The binder in this study covered a patch of the protein component of bacterial ribonuclease P where a helix runs alongside strands and their adjoining loops. This surface offered nonpolar side chains to pack against, exposed backbone for hydrogen bonding, and charged residues around its edges. All structures and outcomes described here came from computer prediction rather than measurement, and real binding may differ.

Target sequence: MHNLKTDSDFSFKKENRIKSKNAFQIVYKTGRSVVDSMSVMYVLANDEKNIKIGFAVGKKMGNAVVRNRVKRLMREVFRHRRSELKDSIHIIWVARKKLIAADIYTYDRIFMRLAKRAGILK

Starting nanobody sequence: QVQLQESGGGLVQAGGSLRLSCAASGRTSGIKLMGWFRQAPGTEREFVAAIIVESGSTYYADSVKGRFTISIDKAKNTVYLQMNSLKPEDTAVYYCAAVVRVGFDNPKIYWGQGTQVTVSS

This is the structural model for those sequences.
Amino acid sequence: MHNLKTDSDFSFKKENRIKSKNAFQIVYKTGRSVVDSMSVMYVLANDEKNIKIGFAVGKKMGNAVVRNRVKRLMREVFRHRRSELKDSIHIIWVARKKLIAADIYTYDRIFMRLAKRAGILK
Amino acid sequence: QVQLQESGGGLVQAGGSLRLSCAASGRTSGIKLMGWFRQAPGTEREFVAAIIVESGSTYYADSVKGRFTISIDKAKNTVYLQMNSLKPEDTAVYYCAAVVRVGFDNPKIYWGQGTQVTVSS
């Protein structure tokens, strides 16, 4: 799920991913958190004129099939909503247990609510 | 609003040591964290070390634990990276970073221009 080239921006590109485990820790330690019962969002601003996002789904959330499904849904929401976000940000979106059984529409609603609270919507 | 100036890079033989410095200037009162990242050609920038200004808590990448030490002089707004037992794989441009929060805005990361470290075998 990467390298789709469209100007419509439904794609999720490799450069949008936070790849280093230690980069996650910087965002966790210093980013602003916004929280609800289903997930947590951490945001850190930068000057790089891009959006980078990481998805965290803890091992206690379930087996690999469950965790991969949760990450896939989170990536789909980000891909769909990317054009509505300010650039120059690092985001970590952390799933909580209640998110496991939720449908894609719930993922989308929670993402947008937390993004609004974090002040990262255009 | 914050400028970062690195110094101390250079060429050193494997097993040697270098000390990097990074001075912060501008609106420094909101700095929450200072740290170091590095980037070798053809790779992504990777975390090296960080220090939380208020608590003094330090964090290190696994690849540098036991060899590198981060410290801060709060009065000078300057962070240091003591790099011992250097290896050729430590060769990279080292970037200073600072995370700054003022008021209710989201914290923002600032970067220096980088200083080259080259470790010869």

Residues are numbered sequentially along each chain, without an antibody numbering scheme. In the starting model, the nanobody's framework residues Phe37 and Phe47 lay against Ile26 of the target helix, as did Leu33 of CDR1, the first of its three binding loops. The third loop, CDR3, ran beside the target strand that carries Val43, Leu44 and Ala45. Each new design was made from the best one so far, called the working design, and compared with it.

## Design 1: Pro107Thr

The replacement Pro107Thr in CDR3 gave a poorer predicted binder. Pro107 had packed against the target's Gly31 and Arg32 and formed a backbone hydrogen bond with its Ala45. With threonine, the complex could not be modelled with confidence, so the new contacts were unknown. Proline restricts backbone rotation, and its ring may have held the loop in a shape suited to the target strand. The starting sequence remained the working design.

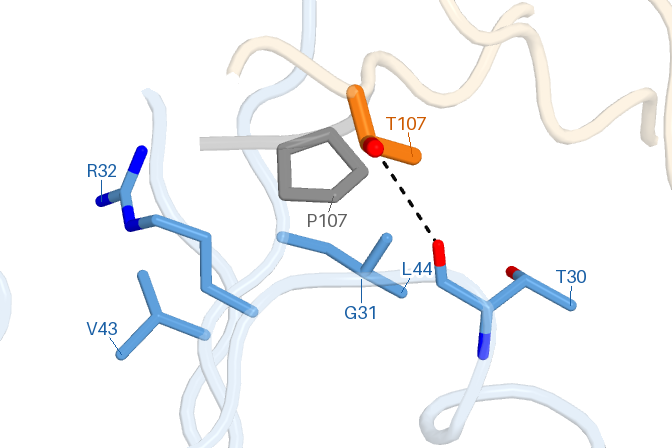
Pro107Thr is shown near target residues Thr30, Gly31, Arg32, Val43 and Leu44, with the old side chain in gray, the new one in orange and the target's residues in blue. The close-ups each come from a single predicted structure, whose polar contacts are dashed; some don't hold up in repeat predictions, and the text doesn't count them.

## Design 2: Tyr59Phe

With Tyr59Phe in CDR2, predicted binding was essentially unchanged. Both aromatic side chains rested on the target's Lys29, which suggested that the tyrosine hydroxyl, the only difference between them, contributed little. Tyr59 was retained.

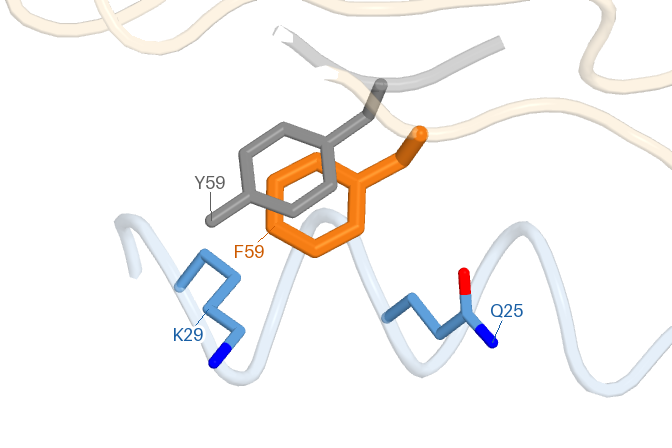
Tyr59Phe is shown with target residues Gln25 and Lys29.

## Design 3: Lys108Gln

Lys108Gln, in CDR3, made the nanobody a poorer predicted binder. The lysine had lain along the target's Ala45 and Asn46 and formed a salt bridge with Asp47. Glutamine is polar but uncharged and cannot form that ion pair, a plausible reason for the decline, although no reliable binding arrangement emerged to confirm it. The lysine stayed.

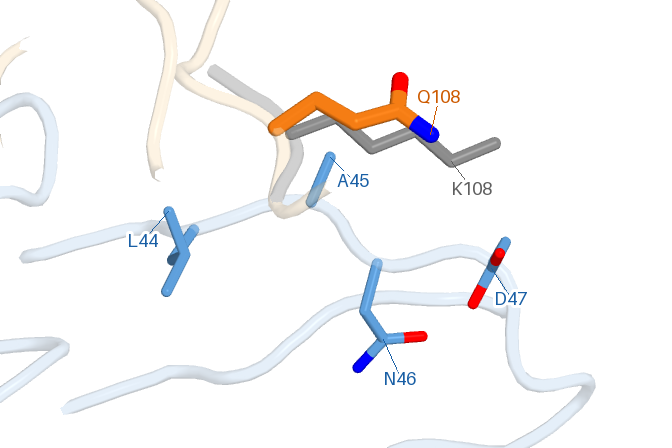
Lys108Gln is shown beside target residues Leu44, Ala45, Asn46 and Asp47.

## Design 4: Asn106Leu

A better predicted binder resulted from Asn106Leu in CDR3. Asparagine had touched the target's Val43 and donated a hydrogen bond to the backbone of Ala118. Leucine gave up that bond but packed against Arg32, Val43 and Ala45, while the neighboring binder residue Pro107 shifted its contact from Arg32 to Thr30.

Valine, alanine and the hydrocarbon stem of arginine make a largely nonpolar surface, and covering it was apparently worth more than the hydrogen bond. This became the working design.

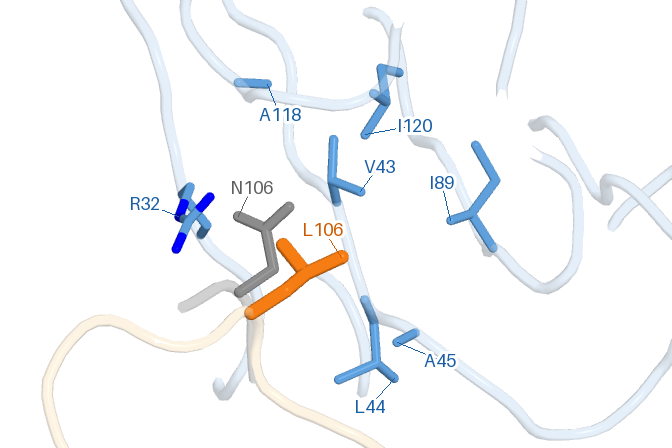
Asn106Leu is shown among target residues Arg32, Val43, Leu44, Ala45, Ile89, Ala118 and Ile120.

## Design 5: Leu106Pro/Pro107Glu

The double replacement Leu106Pro/Pro107Glu was a far poorer predicted binder. It removed both the leucine that covered the target's Val43 and the proline that sat against Thr30 and Gly31, and the prediction no longer settled on a dependable complex. Moving proline one place along could have distorted CDR3, and glutamate brought a charge to a packing site, but the two effects could not be separated. Neither replacement was kept.

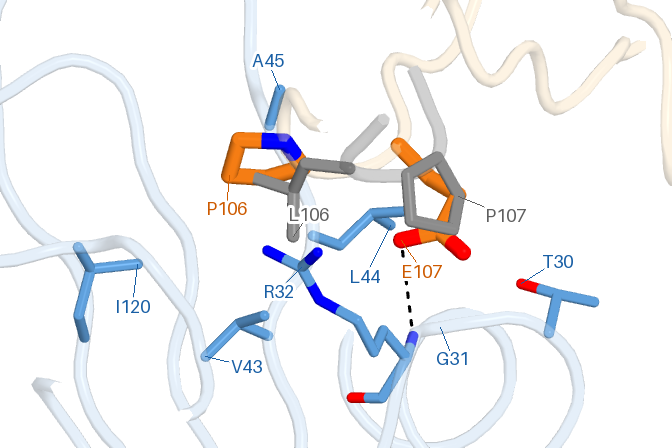
Leu106Pro/Pro107Glu is shown with target residues Thr30, Gly31, Arg32, Val43, Leu44, Ala45 and Ile120.

## Design 6: Pro107Arg

Pro107Arg also yielded a poorer predicted binder than the working design. Arginine preserved the contact with the target's Gly31 and the backbone bond to Ala45, and it hydrogen-bonded to the backbone of Thr30, where proline had simply packed. Nearby, however, the binder's Phe104 lost a backbone hydrogen bond to the target's Arg32, and Leu106 lost its packing on the same residue.

As with threonine, the result suggested that proline supported the shape of the surrounding loop. The new bond did not appear to repay the losses, and Pro107 was retained.

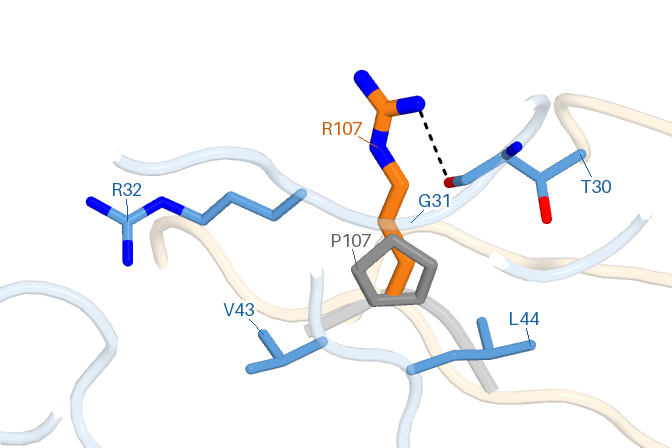
Pro107Arg is shown near target residues Thr30, Gly31, Arg32, Val43 and Leu44.

## Design 7: Leu106Phe/Ile109Leu

Together, Leu106Phe/Ile109Leu in CDR3 produced a much poorer predicted binder. Beforehand, Leu106 had fitted against the target's Arg32, Val43 and Ala45, while Ile109 had touched Asn46 and paired its backbone with Ala45. The variant's placement was too uncertain for its contacts to be read. A rigid phenyl ring might have been too bulky at position 106, or the altered branching at 109 might have disturbed the loop. The pair was discarded without either being singled out.

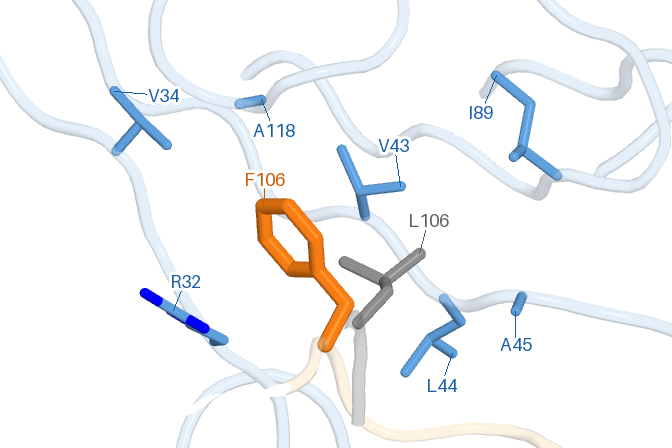
The Leu106Phe replacement is shown among target residues Arg32, Val34, Val43, Leu44, Ala45, Ile89 and Ala118.

## Design 8: Leu106Lys

Changing the same leucine alone, in Leu106Lys, gave a far poorer predicted binder with no trustworthy model of the complex. Lysine would have brought a positive charge to the nonpolar patch at the target's Val43 and Ala45, close to the positive Arg32. The cost of burying that charge, together with repulsion, was a likely explanation. Leu106 remained in place.

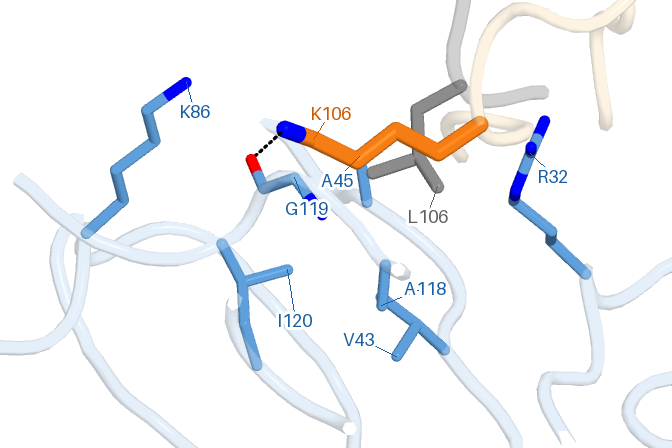
Leu106Lys is shown with target residues Arg32, Val43, Ala45, Lys86, Ala118, Gly119 and Ile120.

## Design 9: Ile52Leu/Ile109Met

Ile52Leu/Ile109Met, which altered both CDR2 and CDR3, was a better predicted binder. Ile52 had only grazed the target's Lys29, and leucine made similarly faint contact with Lys29 and Thr30. Met109 kept the backbone bond to Ala45, but packed on Ile26 of the helix where isoleucine had touched Asn46. In addition, the binder's Lys32 came to rest on Thr30, and Pro107 regained its contact with the target's Arg32.

The flexible, unbranched methionine may have been well suited to reaching the nonpolar Ile26, though neither replacement was tested alone. Both entered the working design.

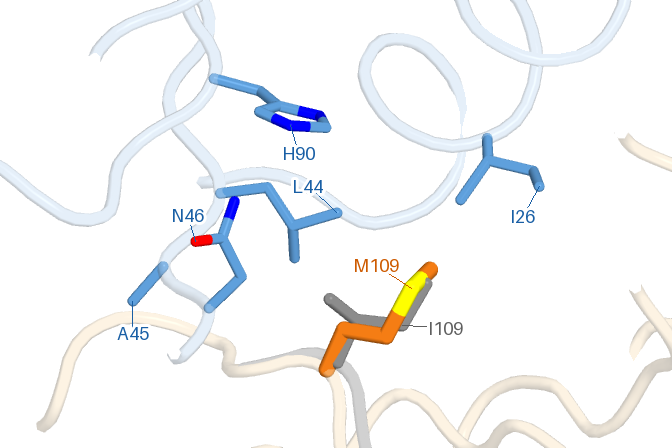
The Ile109Met replacement is shown with target residues Ile26, Leu44, Ala45, Asn46 and His90.

## Design 10: Leu33Trp

With Leu33Trp in CDR1, the nanobody became a much poorer predicted binder. Tryptophan packed on the same target residues as leucine, Ile26 and Thr30. The binder's Arg101 gained a hydrogen bond to the backbone of Thr30, while its Lys32 lost contact with that residue. These small shifts did not readily explain so large a decline, although the bulky indole may have crowded the helix. Leucine was kept.

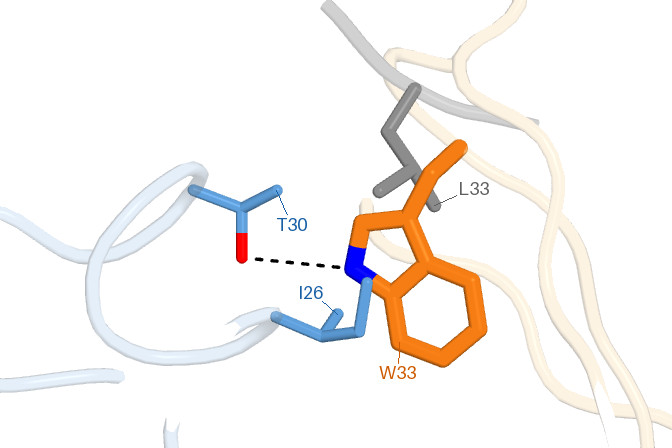
Leu33Trp is shown against target residues Ile26 and Thr30.

## Design 11: Phe104Asn

Phe104Asn in CDR3 gave a better predicted binder. Both residues used their backbone to hydrogen-bond with the target's Arg32, so the contacts did not account for the gain. Asparagine may have suited the loop's conformation or an exposed position better than phenylalanine did. The replacement was carried forward.

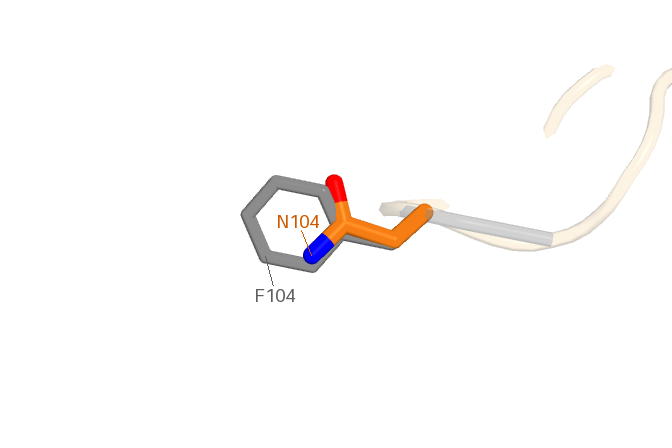
Phe104Asn is shown with no target residue near enough to be drawn.

## Design 12: Val53Trp

The design carrying Val53Trp in CDR2 was a better predicted binder. Neither valine nor tryptophan made a consistent contact with the target. Any benefit was presumably indirect, perhaps through packing within the nanobody, but the interface itself offered no explanation. Trp53 joined the working design.

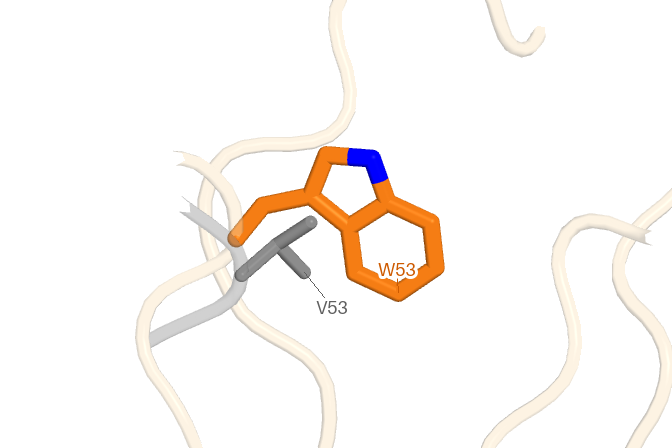
Val53Trp is shown without target residues, none being close enough to include.

## Design 13: Leu52Arg

A far poorer predicted binder came from Leu52Arg. In the working design, Leu52 of CDR2 had by now settled against the target's Lys29, whereas arginine only brushed Lys29 and Thr30. The binder's Tyr59 picked up contact with Lys29, but its Lys32 slipped away from Thr30. Leucine probably suited the hydrocarbon part of the target lysine, while arginine packed less well and brought a like charge near it. The replacement was dropped.

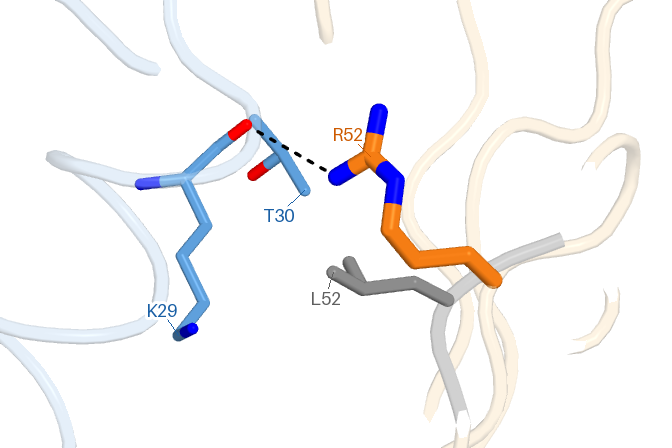
Leu52Arg is shown beside target residues Lys29 and Thr30.

## Design 14: Leu106Gly

Leu106Gly was a poorer predicted binder. With no side chain at this position, the packing on the target's Arg32, Val43 and Ala45 disappeared. The binder's Asn104 also lost its backbone bond to Arg32, although Pro107 gained contact with Leu44. The result supported the inference that leucine both covered a nonpolar patch and steadied the loop, and it was retained.

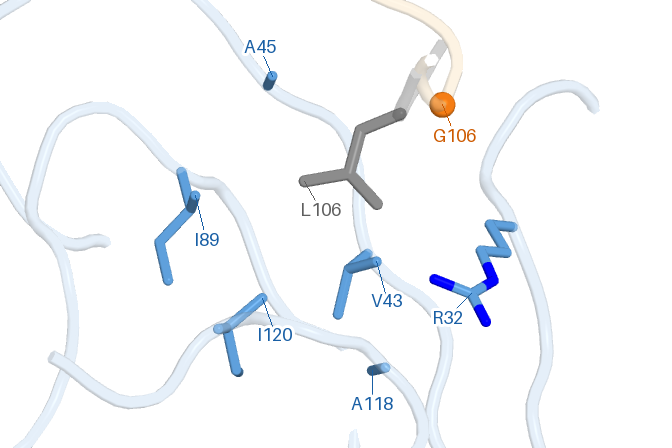
Leu106Gly is shown among target residues Arg32, Val43, Ala45, Ile89, Ala118 and Ile120.

## Design 15: Lys108Thr

The replacement Lys108Thr led to a poorer predicted binder. Threonine still touched the target's Ala45, but it lost the packing on Asn46 and the salt bridge with Asp47. Since the longer, uncharged glutamine had also fared worse, the positive charge was probably a large part of what lysine contributed. The working design was unchanged.

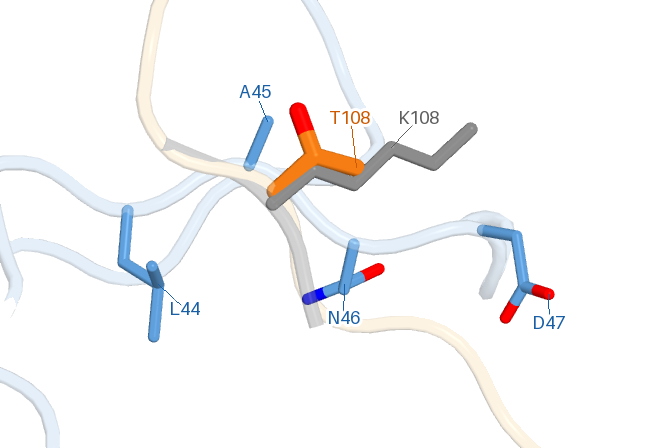
Lys108Thr is shown beside target residues Leu44, Ala45, Asn46 and Asp47.

## Design 16: Leu52Asn

Leu52Asn made a much poorer predicted binder. Leucine had rested on the target's Lys29, but asparagine, similar in size and polar, held no lasting contact with the target. Charge repulsion could not explain this result, so a loss of nonpolar packing was the simpler reading of both the arginine and asparagine variants. Leu52 was kept.

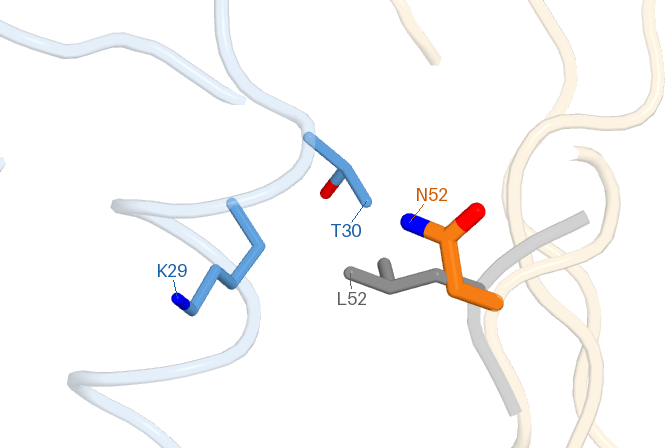
Leu52Asn is shown near target residues Lys29 and Thr30.

## The resulting nanobody

The best design overall was Design 12, which carried Ile52Leu/Val53Trp/Phe104Asn/Asn106Leu/Ile109Met. It was a far better predicted binder than the starting nanobody, and its interface was modelled with confidence.

Final nanobody sequence: QVQLQESGGGLVQAGGSLRLSCAASGRTSGIKLMGWFRQAPGTEREFVAAILWESGSTYYADSVKGRFTISIDKAKNTVYLQMNSLKPEDTAVYYCAAVVRVGNDLPKMYWGQGTQVTVSS

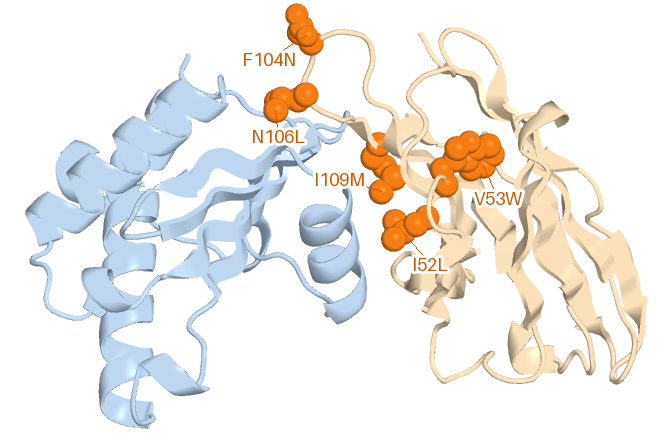
The whole final complex is shown with the target in pale blue, the binder in pale orange and the side chains that differ from the start as orange spheres.

## What the predictions favored

Along the target strand, the predictions favored a CDR3 that combined backbone pairing with well-fitted side chains. Binder residues 104 and 105 hydrogen-bonded through their backbones to the target's Arg32, and residues 107 and 109 to Ala45. Position 106 did best with leucine over Val43 and Ala45, position 107 with proline against Thr30, Gly31 and Arg32, and position 108 with a positively charged lysine reaching Asp47.

The target helix was covered mainly by nonpolar binder residues: Phe37, Phe47 and Met109 on Ile26, Leu33 and Val99 on Thr30, and Leu52 on Lys29. The binder's Lys32 added a hydrogen bond to the backbone of Thr30, and its Glu44 formed a salt bridge with Lys19. The framework contacts were never varied, and Met109 was favored only in company with Leu52. Asn104 and Trp53 were preferred for reasons the contacts did not reveal.

The changes to avoid, according to these predictions, were lysine or glycine at binder position 106, loss of the proline at 107, loss of the charge at 108, polar or charged side chains at 52, and the bulk of tryptophan at 33.